# Editing an antibody Fv against a plant SUMO

The target was small ubiquitin-related modifier (SUMO) from flowering plants: MSGIPNSEQEETKPSTDQLVHINLKVKDQNQNEVFFRIKRNTQLKKLMTAYCDRQSVDPNTIVFLFDGRRLKETQTPEELDMEDGDEIDAMLHQTGGSTI

The starting binder was this Fv: VH: EVQLVESGAEVKKPGSSVKVSCKASGGTLGSRRVSWVRQAPGQGLEWMGGILTRLGTANYAQKFQGRVTITADRSTSTVYMELSGLRSEDTAVYYCARRRVGLSSSYLGLWGRGTLVTVSS VL: QSVLTQPPSASGTPGQRVTISCSGSSSNFVFTNVYWYQQLPGTAPKLLIYRNNERPSGVPDRFSGSKSGTSASLAISGLRSEDEADYYCATNDFDSFDVVFGGGTKLTVL

The predicted pose of the binder on its target:
């Protein structure tokens, strides 16, 4: 065995989809999950907009976190070194009191 | 599966530097953030800084800014923490930690055993 | 400036339920995730709770977490002598890469 072989490298030309896309999970405070597949070089604004549209959430009431830090719309999965299957937390901007 | 193996205990003089290593065994560092956390005898956990290993971008707690340098060598799956200008209050166990493989959450789920660094004259 | 405040100690008897509090000083605490670590004597910390209330595989369900407003809590039900340890809450700073630890709570099982 010549190293740590996760057969991620093939001799054939890799498909564009597999080289440039990742799957991301957006998880809210109630543990609801929404999955996205986006290009690694796409600004996360696309994901944030799509999430808010799907969840019927006002974009001004929500904060997205990756690695515990607030995501900015102009950032990309590539510059944040995101991996396939990584999770983004969707957090309400309002105070969390009384969520009974 | 993957284990973080730290270098051995060290005894250092005040004013000197120490460089502790943290090697991923049974796997690679991948593109994971590695943090350094220390704990002085009888004290709590104190985050010192961390590095995003694929990009080499390091961030440091304000308290250690200017004294700590964190680097990574992906070819050997090793992260280093160097602390300079050592004082007696730097006597502590130094841990490396990263998120657990297979989970996408950003938490410190995999810890090394700790390296005792003793600073004495 | 983010600070996590924990009681320095807690105690209980076997079979009881004990809670350990963690209070955040920053208004941004509401938007952060809280993590709990257990540190048995002479060992490295072990992740007990992540994302406020989730348990990693291998952590018994008698450990639970919650978070509301500026406060988070670790609960240990069915207390056992092996639960005697130091417990730390932690969070990531909202606007940096910093990990912030609480001061720790020494749990004694009587």
């Amino acid at each position: 065995m010549s190293g740590i072989p996760n057969s991620e490298q093939e001799e054939t030309k890799p498909s564009t989809d597999q080289l440039v896309h990742i799957n991301l999970k957006v998880k809210d405070q109630n543990q609801n999950e929404v999955f996205f597949r986006i290009k690694r070089n796409t600004q996360l604004k696309k994901l944030m907009t799509a999430y808010c549209d799907r969840q019927s959430v006002d974009p001004n009431t929500i904060v997205f976190l990756f690695d515990g830090r607030r995501l900015k719309e102009t950032q990309t999965p590539e510059e944040l070194d995101m991996e396939d299957g990584d999770e983004i937390d969707a957090m309400l901007h309002q105070t969390g009191g009384s969520t009974i | 599966e993957v284990q973080l193996v730290e270098s051995g205990a060290e005894v250092k003089k005040p004013g000197s530097s120490v460089k502790v290593s943290c090697k991923a065994s049974g796997g690679t560092l991948g593109s994971r953030r590695v943090s350094w956390v220390r704990q002085a005898p009888g004290q709590g956990l104190e985050w010192m800084g961390g590095i995003l290993t694929r990009l080499g971008t390091a961030n440091y707690a304000q308290k250690f800014q200017g004294r700590v340098t964190i680097t990574a060598d992906r070819s050997t799956s090793t992260v280093y923490m160097e602390l300079s200008g050592l004082r007696s209050e730097d006597t502590a166990v130094y841990y490396c930690a990263r998120r657990r493989v297979g989970l996408s959450s950003s938490y410190l789920g995999l810890w090394g055993r700790g390296t005792l660094v003793t600073v004495s004259s | 400036q983010s600070v996590l405040t924990q009681p320095p100690s807690a105690s209980g008897t076997p079979g009881q339920r004990v809670t350990i509090s963690c209070s955040g000083s920053s208004s941004n605490f509401v938007f952060t995730n809280v993590y709990w670590y257990q540190q048995l004597p002479g060992t490295a910390p072990k992740l007990l709770i992540y994302r406020n209330n989730e348990r990693p595989s291998g952590v018994p369900d008698r450990f639970s977490g919650s978070k509301s407003g500026t406060s988070a809590s670790l609960a240990i039900s069915g207390l056992r002598s092996e639960d005697e340890a130091d417990y730390y809450c932690a969070t990531n700073d909202f606007d940096s890469f910093d990990v912030v630890f609480g001061g720790g709570t020494k749990l004694t099982v009587l």

Numbering is sequential along each chain. Every structure and effect described here was computed, and none was measured.

The site combined an acidic stretch of the target (D67, D81, E83, D86, E87, D89), a hydrophobic strand surface (V63, L65, M91) and a loop carrying G68, R69 and R70. Heavy-chain R32, R33, R54 and R99 formed salt bridges with target E83, D67, D81 and D86, respectively. Light-chain R51 paired with target E87 and D89, while light-chain F31, F94 and F97 lay over the strand surface and loop. Each mutant was built on the best design so far, called the baseline, and compared with it.

## Heavy-chain R99D+S105D, light-chain N92A+S96R

This mutant was predicted to bind far more weakly than the baseline. It could not be placed reliably, so only the old contacts offered clues. Heavy-chain R99 had paired with target D86, and S105 had grazed target E87, so aspartates there probably faced repulsion. Light-chain N92 had rested on target G68, and S96R added positive charge near target R69.

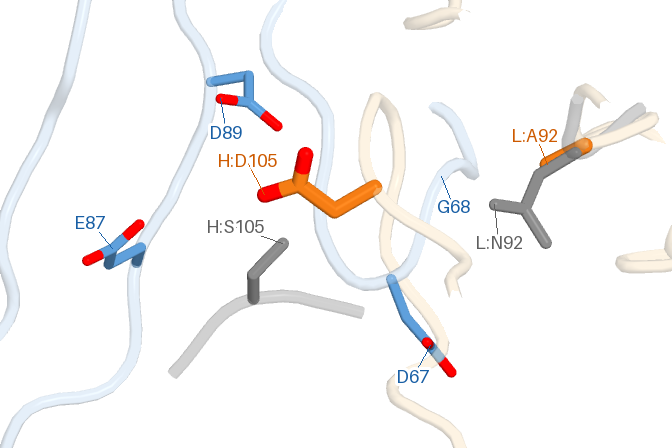
Heavy-chain S105D and light-chain N92A laid onto the baseline pose near target D67, G68, E87 and D89, with old side chains gray, new ones orange and target residues blue. The close-ups each come from a single predicted structure, whose polar contacts are dashed; the discussion ignores those that don't recur across predictions.

## Light-chain N92G+D93N

The change seemed to hurt predicted binding, and no dependable pose emerged. Light-chain N92 had sat against target G68, which D93 only brushed. Glycine removes a side chain and loosens the backbone, while D93N removes a charge. Either could have unsettled CDR-L3.

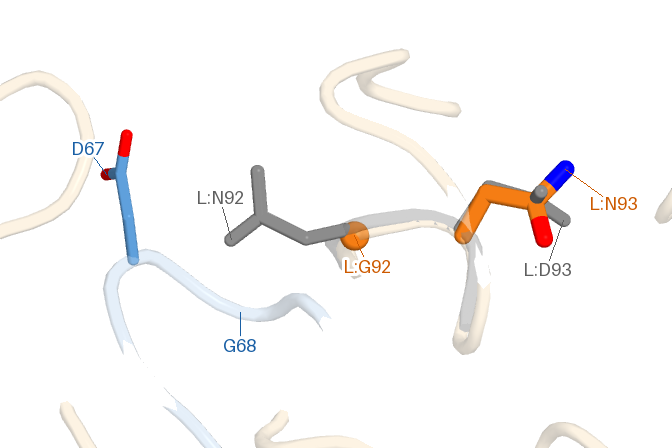
Light-chain N92G+D93N laid onto the baseline pose beside target D67 and G68.

## Light-chain F31Q+N33I

Carrying these edits, the binder was severely impaired in modelled binding, and its position became uncertain. Light-chain F31 had covered target V63 and H93, and N33 had hydrogen-bonded to target D89. Glutamine is a poor substitute for a ring on a hydrophobic surface, and isoleucine cannot make that hydrogen bond, though the two effects were not separated.

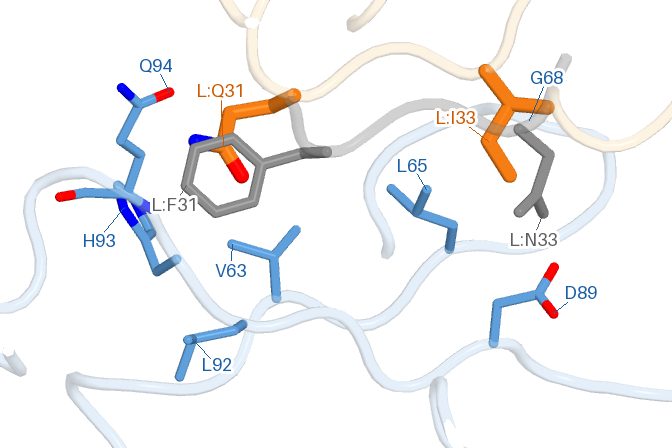
Light-chain F31Q+N33I with target V63, L65, D89 and H93.

## Heavy-chain R54F+R99D, light-chain F94S+S96G

Incorporating these edits was expected to reduce affinity sharply, and left no trustworthy pose. The heavy-chain edits removed the arginines that had paired with target D81 and D86. Light-chain F94S removed a ring that had lain across target V63, L65 and R70, while S96 had only skimmed target R69. Charge pairing and hydrophobic burial probably suffered together.

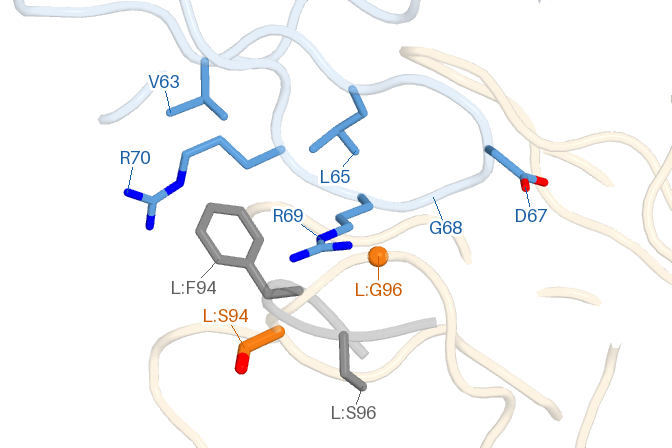
Light-chain F94S+S96G laid onto the baseline pose near target V63, L65, R69 and R70.

## Heavy-chain V101L, light-chain T32L+N33F+V99I

When these edits were introduced, predicted binding improved greatly, and the mutant became the baseline. Light-chain N33 had offered a hydrogen bond to target D89, whereas F33 lay against target L65, D89 and M91. Burying that largely hydrophobic patch is a plausible source of the gain, although no mutant isolated it. Light-chain L32 lightly touched target L65 and G68, light-chain I99 just reached target R69, and heavy-chain position 101 still made no steady contact.

The pose also shifted. Heavy-chain L52 and L55 picked up target L80 and E79, and heavy-chain R33 traded its salt bridge with target D67 for contact with R69. Light-chain F94 lost target L65 and its backbone-to-backbone hydrogen bond with R70.

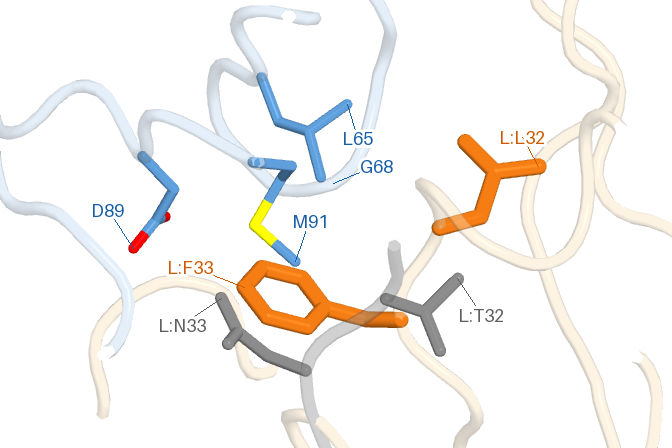
Light-chain T32L+N33F with target L65, G68, D89 and M91.

## Heavy-chain T28S+S106A

These edits made for a much worse predicted binder, with no reliable placement. Heavy-chain T28 had made no steady contact and S106 had only grazed target D67, so the contacts did not explain such a large loss.

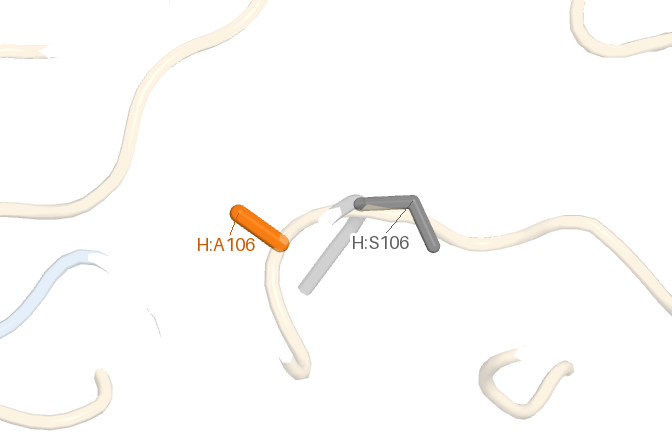
Heavy-chain S106A, with no target residue close enough to draw.

## Heavy-chain T28Q+S31D, light-chain N92E+D95E

This variant was predicted to bind far more weakly than the baseline, and its pose was unresolved. Heavy-chain T28 had been out of contact, but S31 had hydrogen-bonded to target E83, which an aspartate would probably repel. Light-chain N92E put a charge where asparagine had fitted against target G68 and R69, next to acidic D67. Light-chain D95E lengthened the side chain that had paired with target R70.

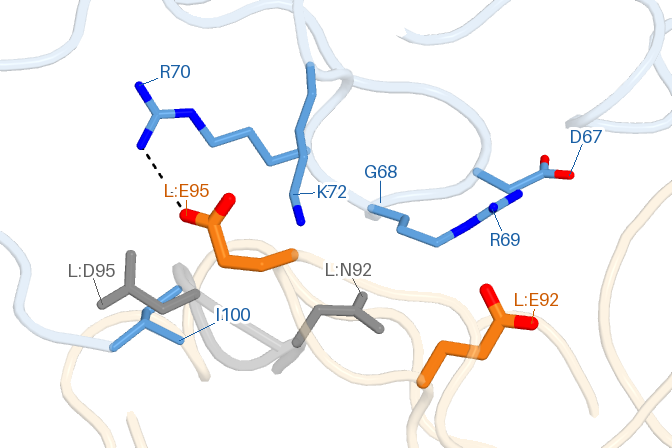
Light-chain N92E+D95E with target D67, G68, R69, R70 and K72.

## Heavy-chain T28S+R32H, light-chain L32Q+F33Y

The change appeared to hurt modelled binding, despite new polar contacts in a shifted pose. Heavy-chain H32 hydrogen-bonded to target E83, which R32 had only brushed. Heavy-chain S28 grazed target E8 and E11, and heavy-chain R99 paired with target D86.

Light-chain Y33 hydrogen-bonded to target D89 and met D67, but gave up L65 and M91. Light-chain Q32 also lost target L65, and heavy-chain L52 left target L80. The polar gains apparently did not repay the lost hydrophobic contacts.

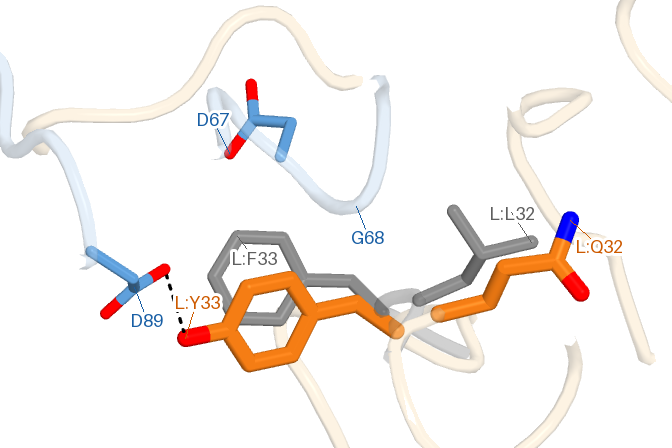
Light-chain L32Q+F33Y near target D67, G68 and D89, with the old binder laid onto the new pose.

## Heavy-chain S31N+R33W, light-chain L32S+F94L

With these edits, predicted binding was heavily impaired. Heavy-chain N31 kept the hydrogen bond to target E83, and W33 still met target R69, now without a like-charge pairing. Light-chain L94 held target R70 but no longer reached V63, and S32 lost leucine's slight contact with target L65 and G68. Thinner coverage of the strand surface may have mattered, as may the bulk of tryptophan.

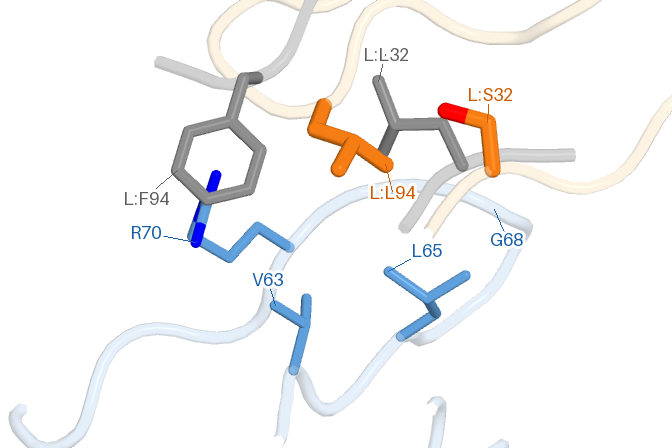
Light-chain L32S+F94L with target V63, L65, G68 and R70.

## Heavy-chain T28W+G30W+S31Y+L52Q

Incorporating this set cut expected affinity substantially. Heavy-chain W28 and W30, at previously uninvolved positions, reached K13 and P14 in the target's N-terminal tail. Heavy-chain Y31 grazed target P14 and D81 instead of hydrogen-bonding to E83, and Q52 exchanged target L80 for E78 and E79. The pose shifted, and heavy-chain R54 stopped resting against target D81. The large rings may have pulled the binder away from more useful contacts.

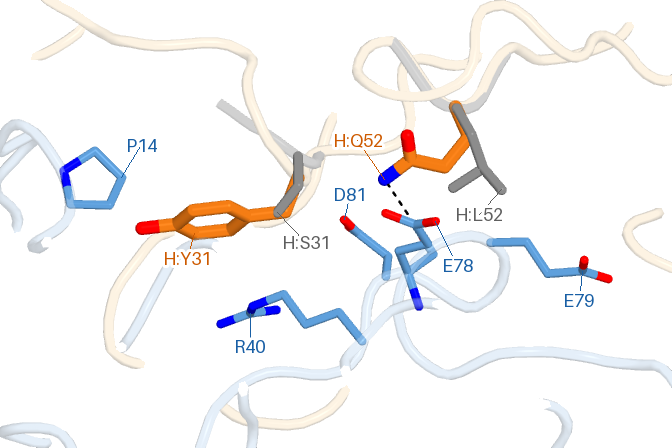
Heavy-chain S31Y+L52Q near target P14, E78, E79 and D81, with the old binder laid onto the new pose.

## Heavy-chain Y107A, light-chain F31L+F33P+F97P

Once these edits were in, modelled binding was greatly weakened and the pose was different. Heavy-chain Y107 had contacted target D67 and hydrogen-bonded to R69, while A107 held nothing steadily. Light-chain L31 met target L65 in place of V63, M91 and H93. Light-chain P33 moved to target D67 and G68, and P97 kept only a slight touch on target R69. Removing so much aromatic surface, while adding prolines that constrain the loops, probably undid the fit.

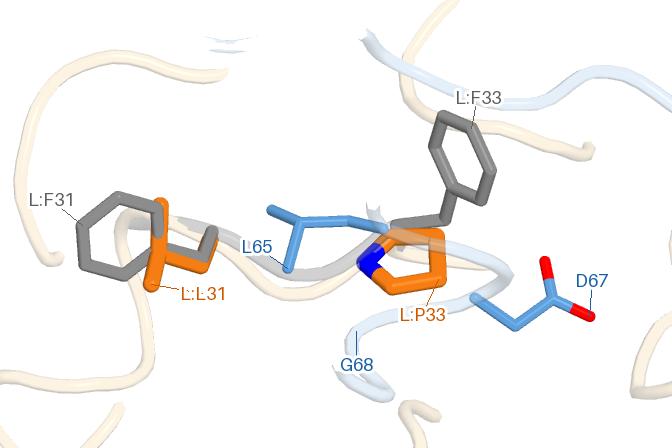
Light-chain F31L+F33P near target L65, D67 and G68, with the old binder laid onto the new pose.

## Heavy-chain Y107F, light-chain Y35D

This pair made for a far worse binder in the prediction. Heavy-chain F107 lay against target G68, without tyrosine's contacts to D67 and R69. Light-chain Y35 had brushed target G68, and D35 made no steady contact. Heavy-chain R99 gained a salt bridge with target D67, while heavy-chain R33 lost its packing against R69. The lost hydroxyl could have contributed, but so could swapping a light-chain ring for a charge near an acidic surface.

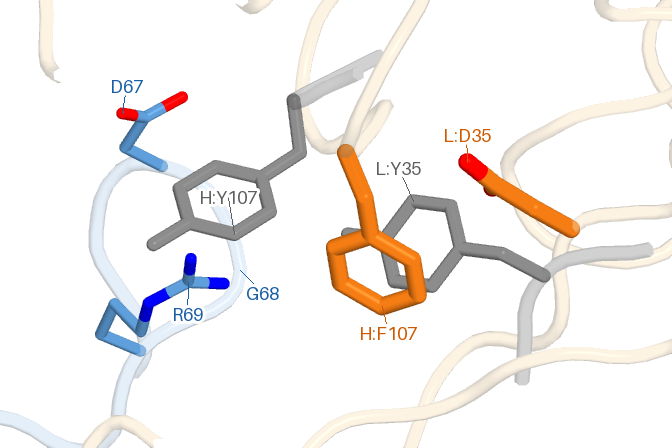
Heavy-chain Y107F and light-chain Y35D with target D67, G68 and R69.

## Heavy-chain T53P+S106E

This variant was predicted to bind more strongly than the baseline and replaced it. Neither new residue made steady contact, and the slight touch of heavy-chain S106 on target D67 disappeared. Elsewhere, heavy-chain R99 gained a salt bridge with target D67, and heavy-chain R33 stopped pressing against target R69. Both shifts had also appeared in the previous mutant, so they could not explain the gain alone. An indirect effect on loop shape, such as proline stiffening CDR-H2, is possible.

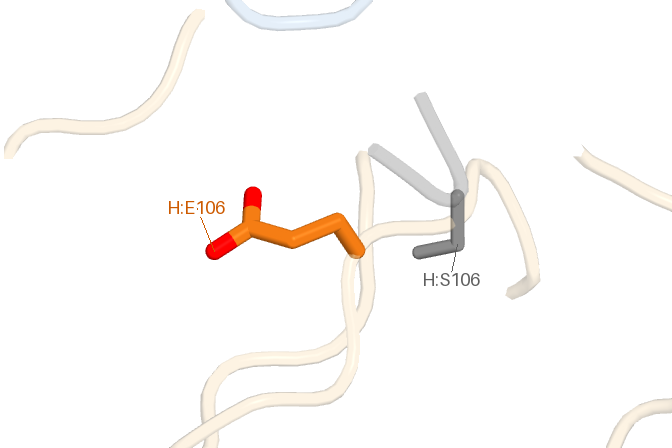
Heavy-chain S106E, with the old binder laid onto the new pose and no target residue close enough to draw.

## Heavy-chain G109A

The change seemed to do nothing to predicted binding, and the baseline stayed. Neither glycine nor alanine held the target steadily, so there was apparently room for a methyl group but no reward for it.

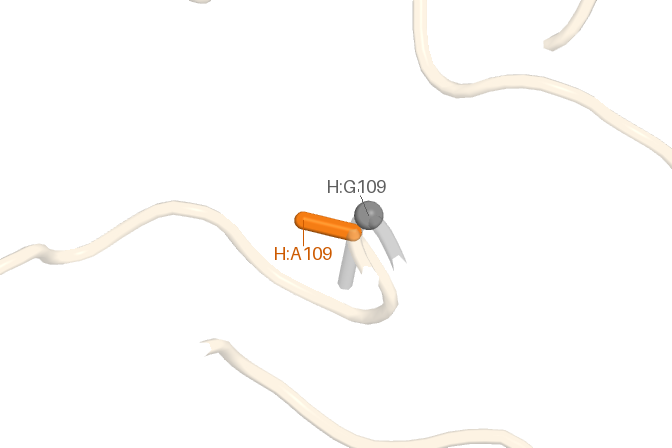
Heavy-chain G109A, with no target residue close enough to draw.

## Heavy-chain Y107G

Carrying Y107G, the binder was improved in predicted binding and became the baseline. By this stage heavy-chain Y107 had no steady target contact, and neither did glycine. Nearby heavy-chain S105, however, now settled against target D67 and hydrogen-bonded to D89 and the G68 backbone. Glycine probably gave CDR-H3 the room or flexibility to seat that serine. The earlier Y107A and Y107F had come with other edits, on a baseline where the tyrosine still engaged the target.

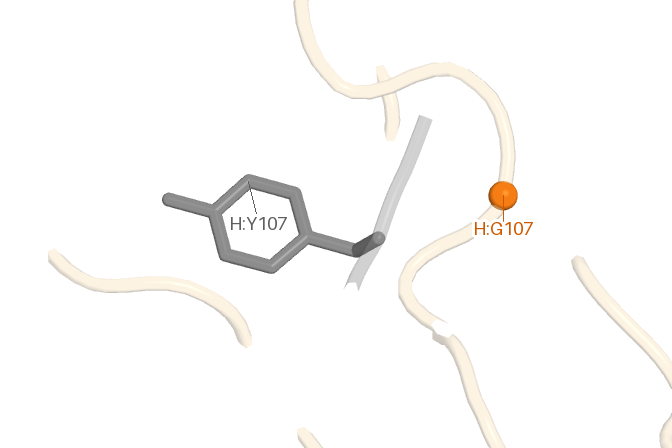
Heavy-chain Y107G, with the old binder laid onto the new pose and no target residue close enough to draw.

## Light-chain F31Y

Incorporating F31Y left expected affinity about the same, and it was not carried forward. Light-chain Y31 kept target V63 and H93 and exchanged M91 for L92. The ring seemed to do the work, with little added by the hydroxyl.

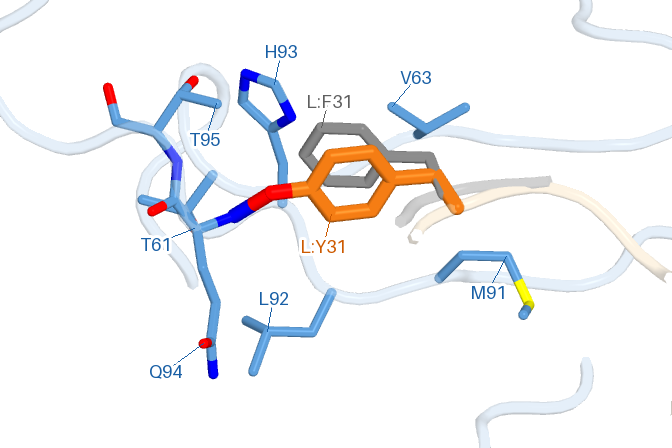
Light-chain F31Y with target V63, M91, L92 and H93.

## The best design and what the target wants

The best design carried heavy-chain T53P+V101L+S106E+Y107G and light-chain T32L+N33F+V99I. It was predicted to bind far better than the start, with a confidently modelled interface: VH: EVQLVESGAEVKKPGSSVKVSCKASGGTLGSRRVSWVRQAPGQGLEWMGGILPRLGTANYAQKFQGRVTITADRSTSTVYMELSGLRSEDTAVYYCARRRLGLSSEGLGLWGRGTLVTVSS VL: QSVLTQPPSASGTPGQRVTISCSGSSSNFVFLFVYWYQQLPGTAPKLLIYRNNERPSGVPDRFSGSKSGTSASLAISGLRSEDEADYYCATNDFDSFDIVFGGGTKLTVL

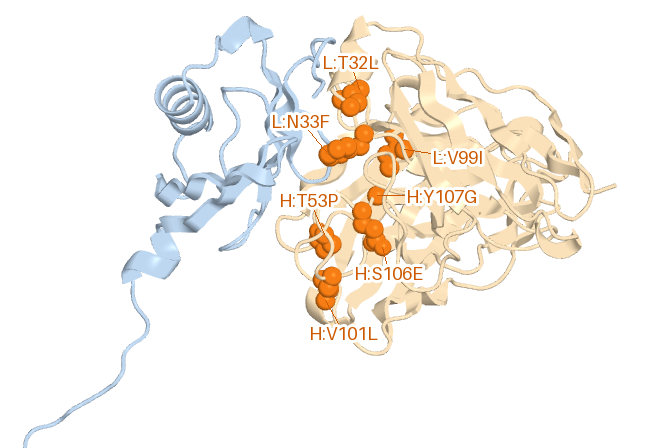
The whole final complex, with the target pale blue, the binder pale orange and side chains that differ from the start as orange spheres.

The predictions favored aromatic cover over target V63, L65 and M91, supplied by light-chain F31, F33 and F94. Tyrosine served equally at light-chain 31, while phenylalanine looked preferable at 33. Light-chain N92, D95 and F97 held the target's G68 to R70 loop, and heavy-chain L52 gave target L80 a hydrophobic partner.

On the acidic side, they favored arginines: heavy-chain R32 and R54 for target D81, E83 and D86, heavy-chain R99 for D67, and light-chain R51 for D89. Small hydrogen-bonding side chains suited heavy-chain 31 and 105, and glycine at heavy-chain 107 appeared to help the latter reach the target.

The predictions disfavored acids facing the target's acids, smaller or more polar replacements for the light-chain phenylalanines, and bulky rings in CDR-H1. Those warnings came from combined edits, so they apply more firmly to the patterns than to any single position.